The target is tubulin-specific chaperone A from Mesangiospermae.

Target sequence: MANKATIQRPIHGIRKRERTWVGGSCPCESSEEQTSGRSFSVLGKVNMATLRNLKIKTGTCKRIIKELYSYEKEVETEAAKTADMKEKGADPYDLKQQENVLAESRMMIPDCHKRLETSLADLKGTLAELEEANQQGPEMDEARSTIAEVEALFQKKDA

Starting minibinder: GPVPESTRRLVAGFVIQRVRVYLEEIEPDDEDAAYARGVAERLAAAGRRFLKPVLPPDEFEAYMRLAARAAEQPTAREFRAVLEEIIRGLQ

Computed backbone of the complex, before any changes:
Amino acid sequence: MANKATIQRPIHGIRKRERTWVGGSCPCESSEEQTSGRSFSVLGKVNMATLRNLKIKTGTCKRIIKELYSYEKEVETEAAKTADMKEKGADPYDLKQQENVLAESRMMIPDCHKRLETSLADLKGTLAELEEANQQGPEMDEARSTIAEVEALFQKKDA
Amino acid sequence: GPVPESTRRLVAGFVIQRVRVYLEEIEPDDEDAAYARGVAERLAAAGRRFLKPVLPPDEFEAYMRLAARAAEQPTAREFRAVLEEIIRGLQ
Repeated sequence: MANKATIQRPIHGIRKRERTWVGGSCPCESSEEQTSGRSFSVLGKVNMATLRNLKIKTGTCKRIIKELYSYEKEVETEAAKTADMKEKGADPYDLKQQENVLAESRMMIPDCHKRLETSLADLKGTLAELEEANQQGPEMDEARSTIAEVEALFQKKDA
Repeated sequence: GPVPESTRRLVAGFVIQRVRVYLEEIEPDDEDAAYARGVAERLAAAGRRFLKPVLPPDEFEAYMRLAARAAEQPTAREFRAVLEEIIRGLQ
């Protein structure tokens, strides 16, 4: 019987990891940077991948904005609940847990601001890359609108 | 040890409401893996901080298994389904 020298080769060229959104951290888009004499094709793939990243980062900013509003509302609700429990002489153990909940809600606001600052910088960087490439499109319009919204939020916070 | 039901309901309700906010922000076809991973991490931290003191050990461990499983899901749709299971388990 011939032992085929078809021995299992290592995983050469298996950089095509799935874009599994939770566990996938190494999309294989970078392997497409090699040009095979089709500069238009390579350039188009790079722009599309960067546009997809722009859309994702825009969405991240929008989610954090909605989280911020949600936590601001949560603080109002939990503070009113805590005050009512104190006025009515609620059980001390329940009140302690409610105070812990309120404290957590209050801490989430500066956390959201910090995460939004990081997300905004990332979005701006991706947008700038596309602008330097003279890219146009609705994804860029949406990113610019989102940046303006975030910056307006930071101006109101400073007031 | 058993905790007064009012305390359990208060804390579980707080966590449930947080999960509902996340469900509103993550669409079934969402591609933002980093955001979802952050959600799973925050839910695990919330479990340790708020649920561990008030849930029976078996219920706390079930919650923690769900939070860990959420981090392992390959799609937003599956991630959302685990979040819905978390809500059902806390109700």

All structures and outcomes here are computed, so each verdict reflects a predicted interface and not a measured affinity.

## Round 1: Y35N

What happens when Y35N shrinks a side chain on the binder's second helix? The modelled interface holds about level, and the starting design remains the template, the best design so far. Tyr35 lies against the target's Arg63 and hydrogen-bonds to its Glu67, whereas Asn35 only grazes target Arg115 in a shifted pose. The tyrosine's contacts appear dispensable in this setting.

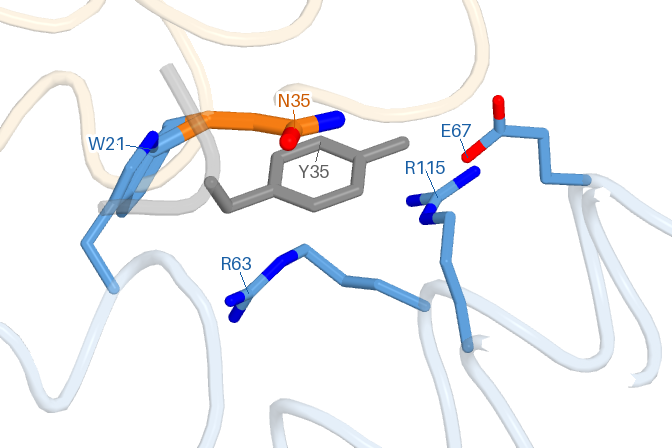
Y35N near target Trp21, Arg63, Glu67 and Arg115, with the old side chain gray, the new one orange and target residues blue. Throughout, dashed lines are the polar contacts of just the one model drawn; only those that persist from model to model count as bonds in the text.

## Round 2: F14S

How does F14S, in the first helix, fare? The variant is expected to be a weaker binder. Phe14 spans the target's Glu74, Val101 and Glu104, but serine reaches only Val101. The ring probably covers the valine and the glutamates' nonpolar stems as a small polar group cannot.

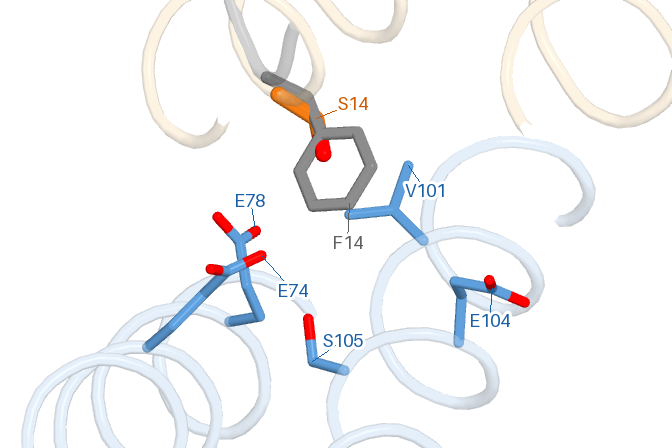
F14S beside target Glu74, Val101 and Glu104.

## Round 3: F14N

What does F14N do at the same position? The modelled interface deteriorates here too. Asn14 retains only target Val101, and as the pose shifts, binder Phe50 leaves that valine. Both substitutions suggest that position 14 needs hydrophobic bulk.

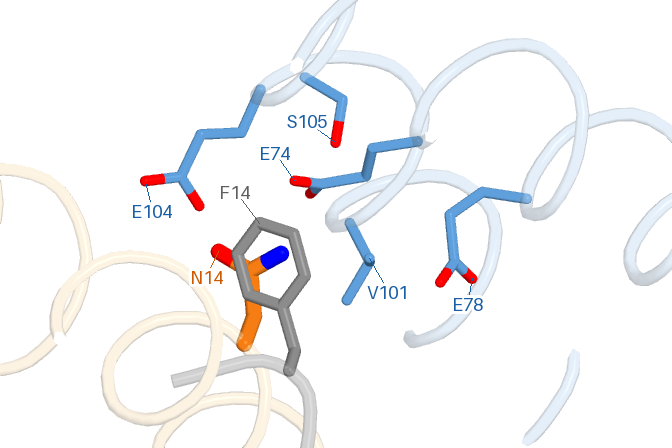
F14N beside target Glu74, Val101 and Glu104.

## Round 4: Q73W

What follows when Q73W places an aromatic ring in a binder loop? The modelled interface improves greatly, and this variant becomes the template. Gln73 only brushes target Trp21, and Trp73 has no lasting partner, so direct contacts do not explain the gain.

The effect may come through a change in pose. Binder Arg18 now rests against target Glu74, and binder Tyr22 gains packing and a hydrogen bond with target Glu67, although binder Asp30 loses its salt bridge to target Arg63.

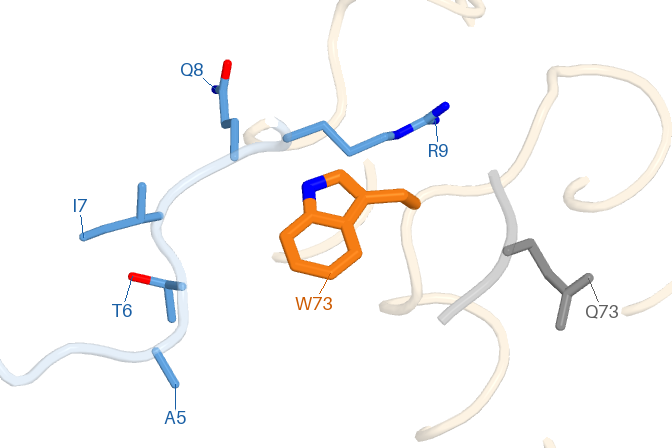
Q73W near target residues Ala5 to Arg9, with the old binder laid onto the new pose.

## Round 5: I26L

Does I26L, which exchanges isomers in a loop, make a difference? It does: weaker binding is expected. Ile26 nestles against the target's Arg63, Lys66 and Glu67, while leucine holds none of them. The backbone hydrogen bond between binder Glu27 and target Arg63 also disappears. Since the side chains match in size, their branching probably matters.

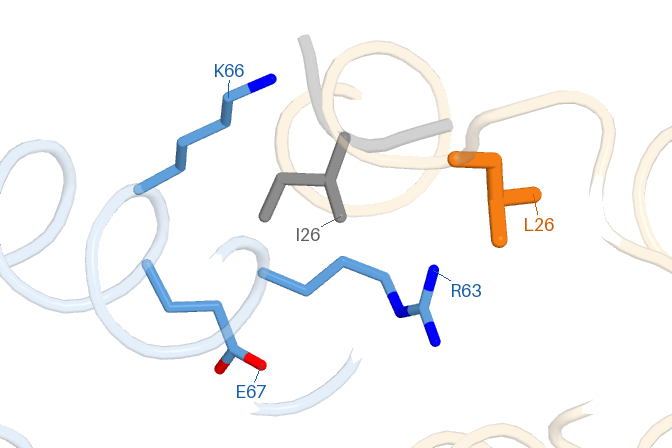
I26L beside target Arg63, Lys66 and Glu67.

## Round 6: E31P

How does this loop respond to E31P? The modelled interface deteriorates. Glu31 forms a salt bridge with target Arg52 and leans on target Ile56. Proline keeps neither contact, and the pose moves. Both the missing charge and a more constrained backbone could contribute.

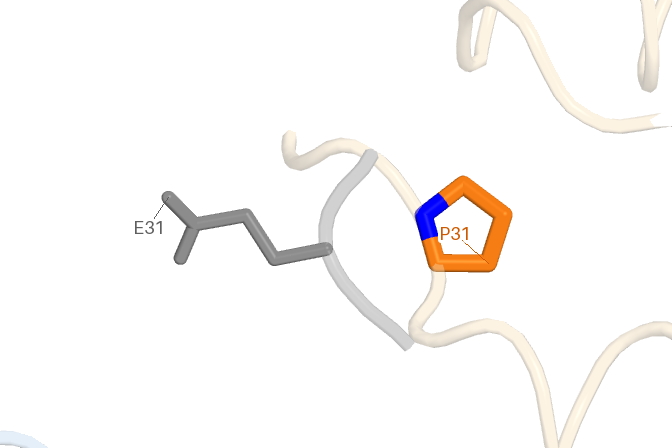
E31P, with the old binder laid onto the new pose and no target residue near enough to draw.

## Round 7: D32H

What comes of D32H, one residue along? A weaker binder is expected. Asp32 touches the target's Ile56, hydrogen-bonds to its Thr60 and pairs with its Arg63, whereas histidine merely skims Arg63 in an altered pose. A compact, negative side chain seems to suit this meeting of a hydroxyl and a positive charge.

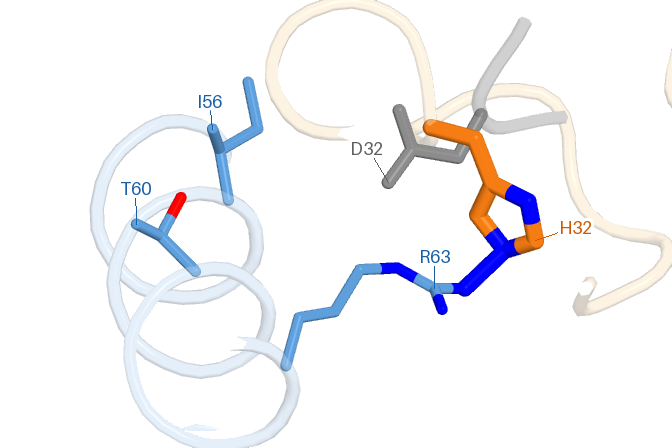
D32H beside target Ile56, Thr60 and Arg63.

## Round 8: T7H

What is the effect of T7H, early in the first helix? The modelled interface deteriorates. Like threonine, histidine touches target Tyr93 and hydrogen-bonds to target Asp94, but it packs against Asp94 in place of target Gln97. Binder Leu10 also parts from target Met85. The larger ring may fit this spot less comfortably.

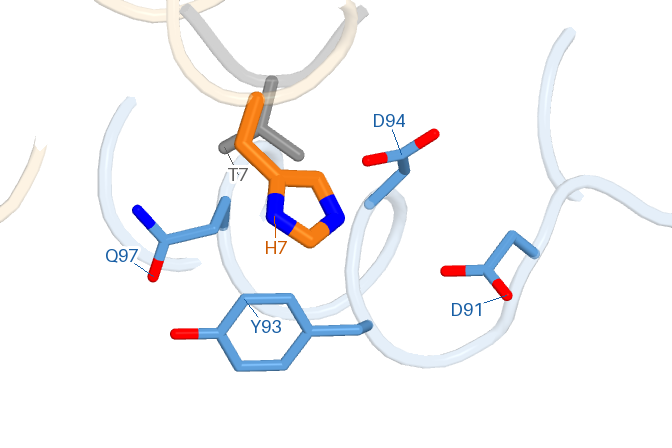
T7H beside target Tyr93, Asp94 and Gln97.

## Round 9: R37Y

Where does R37Y, in the second helix, leave the design? It is expected to be a much weaker binder. Neither side chain steadily engages the target, so local contacts offer no explanation. Elsewhere, binder Arg18 stops packing against target Glu74, binder Ile26 leaves target Arg63, and binder Tyr22 loses its hydrogen bond to target Glu67, suggesting an indirect effect.

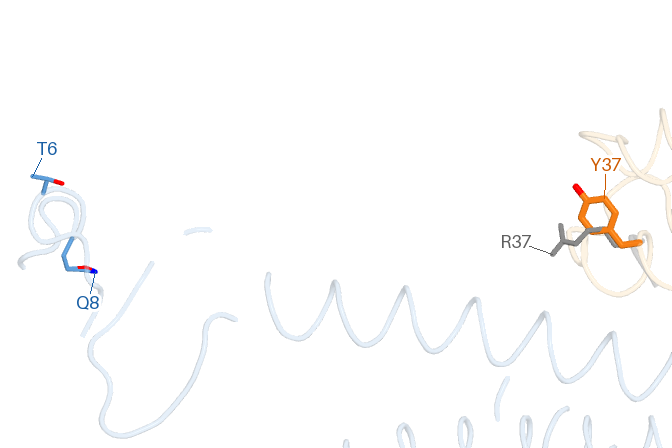
R37Y with target Thr6 and Gln8.

## Round 10: R42W

What about R42W, farther along that helix? This substitution makes the modelled interface deteriorate. Arg42 forms a salt bridge with target Glu67, despite lying near the similarly charged target Arg115. Tryptophan instead hydrogen-bonds to target Glu104, the pose shifts, and binder Arg18 loses its salt bridge to that glutamate. The lost charge pairs probably outweigh any relief from repulsion.

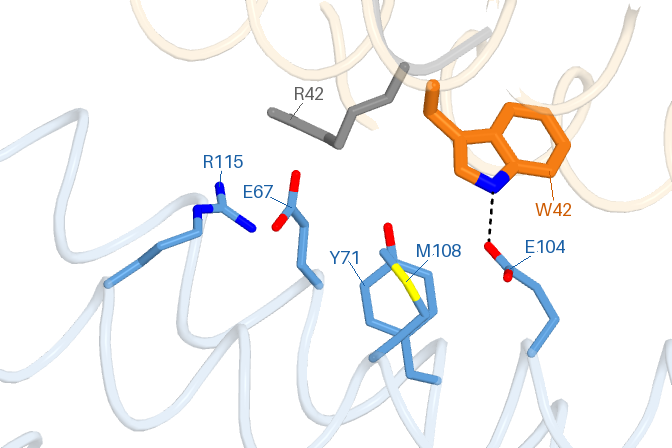
R42W among target Glu67, Glu104 and Arg115.

## Round 11: A34S

What does adding a hydroxyl to the second helix through A34S do? The modelled interface deteriorates sharply. Neither residue has a stable target contact to account for this. Binder Arg18 again loses its packing against target Glu74, and binder Tyr22 separates from target Glu67. Serine, which favors helices less than alanine, may disturb how the binder presents its surface.

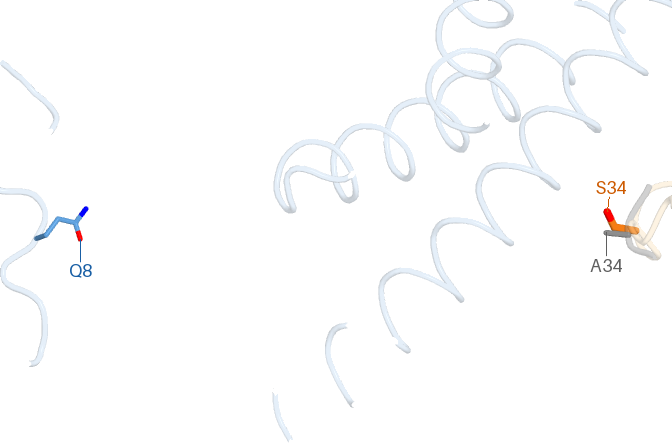
A34S with target Gln8.

## Round 12: E25I

How does the first helix take E25I, from acidic to hydrophobic? The result is expected to be a stronger binder and becomes the template, with Trp73 retained. Glu25 scarcely reaches target Lys66, while Ile25 settles against the target's Arg63, Lys66 and Glu67, plausibly on their hydrocarbon stems. Binder Asp30 regains its salt bridge to Arg63, and binder Tyr35 meets target Ile64.

The hydrogen bond from binder Tyr22 to target Glu67 vanishes here too, so its loss alone is unlikely to explain the earlier setbacks.

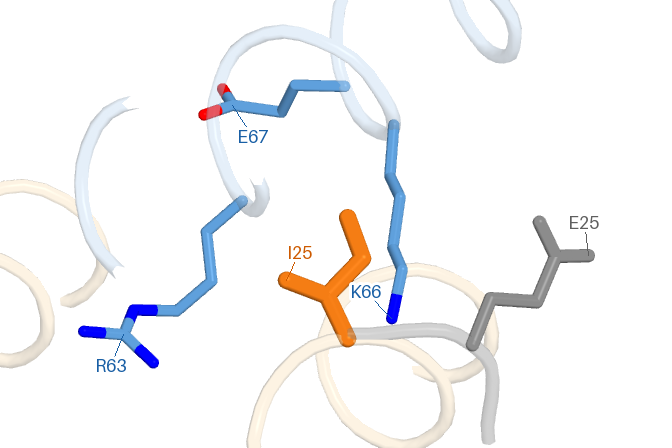
E25I beside target Arg63, Lys66 and Glu67, with the old binder laid onto the new pose.

## Round 13: L10T

What changes when L10T shortens a side chain in the first helix? Predicted binding stays about the same, and the template keeps leucine. Leu10 contacts the target's Met85, Asp94 and Gln98, whereas threonine only grazes its Lys81 and Gln98. This packing apparently contributes less than that of binder Phe14.

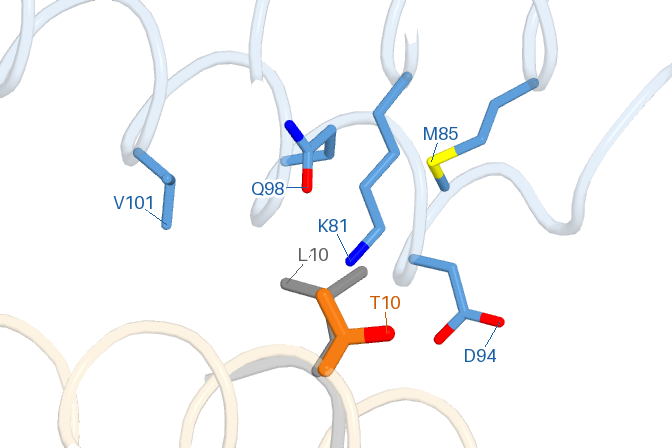
L10T among target Lys81, Met85, Asp94 and Gln98.

## Round 14: T7D

What results when T7D adds a negative charge to the same helix? The modelled interface is about as good as before, so Thr7 stays. Aspartate gives up hydrogen bonding to target Asp94 and brings a like charge near it, yet rests against the target's Tyr93 and Gln97. Taken with T7H, this suggests that small size or contact with Gln97 matters more than the hydrogen bond.

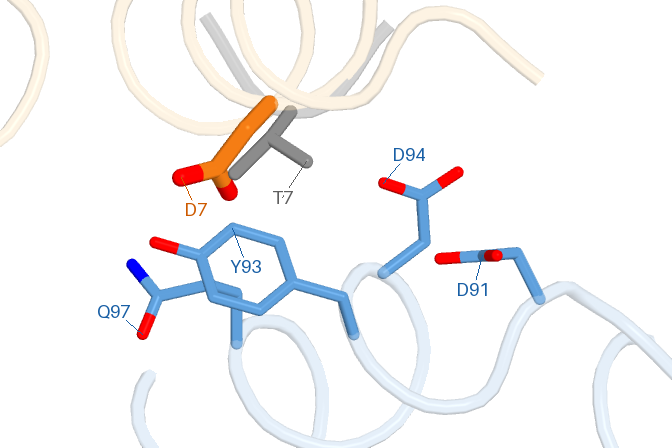
T7D beside target Tyr93, Asp94 and Gln97.

## Round 15: G1Q

Does G1Q, at the binder's amino terminus, alter the prediction? Expected binding is essentially unchanged, and the template keeps glycine. Neither residue makes lasting contact with the target, which fits a terminus lying outside the interface.

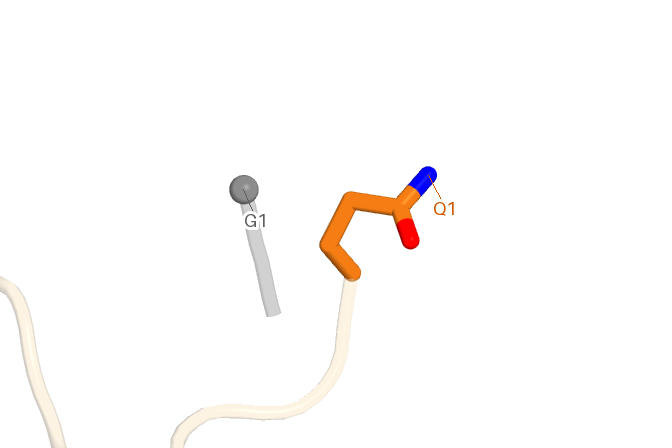
G1Q, with the old binder laid onto the new pose and no target residue near enough to draw.

## What the predictions favor

The best design overall carries Q73W and E25I: GPVPESTRRLVAGFVIQRVRVYLEIIEPDDEDAAYARGVAERLAAAGRRFLKPVLPPDEFEAYMRLAARAAEWPTAREFRAVLEEIIRGLQ

Its interface is confidently modelled, and it is expected to be a much stronger binder than the starting design.

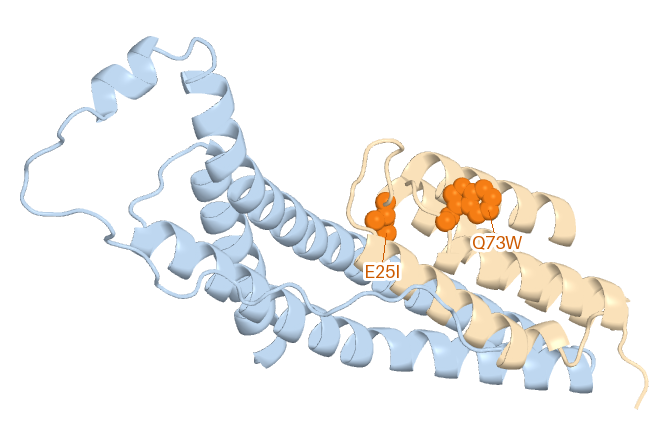
The final complex, with the target pale blue, the binder pale orange and the side chains that differ from the start as orange spheres.

Against this target's highly charged helices, the predictions favor hydrophobic packing flanked by complementary charges. On the binder, that means a large nonpolar residue such as Phe14 over target Val101, and isoleucine at position 25 against the target's Arg63, Lys66 and Glu67. Acidic residues at binder positions 31 and 32 suit the target's Arg52 and Arg63, while binder Arg42 suits its Glu67. The binder's Arg18, Arg49 and Phe50 also gather around target Glu104, though no substitution tests them.

Binder positions 1, 10 and 35 tolerate the substitutions tried, and position 7 seems to prefer a small residue. The predictions disfavor small polar side chains at 14, leucine in place of Ile26, and replacements that break the salt bridges at 31, 32 or 42. They also strongly favor keeping the binder's Trp73, Ala34 and Arg37, so a residue that does not steadily touch the target should not be assumed free to change.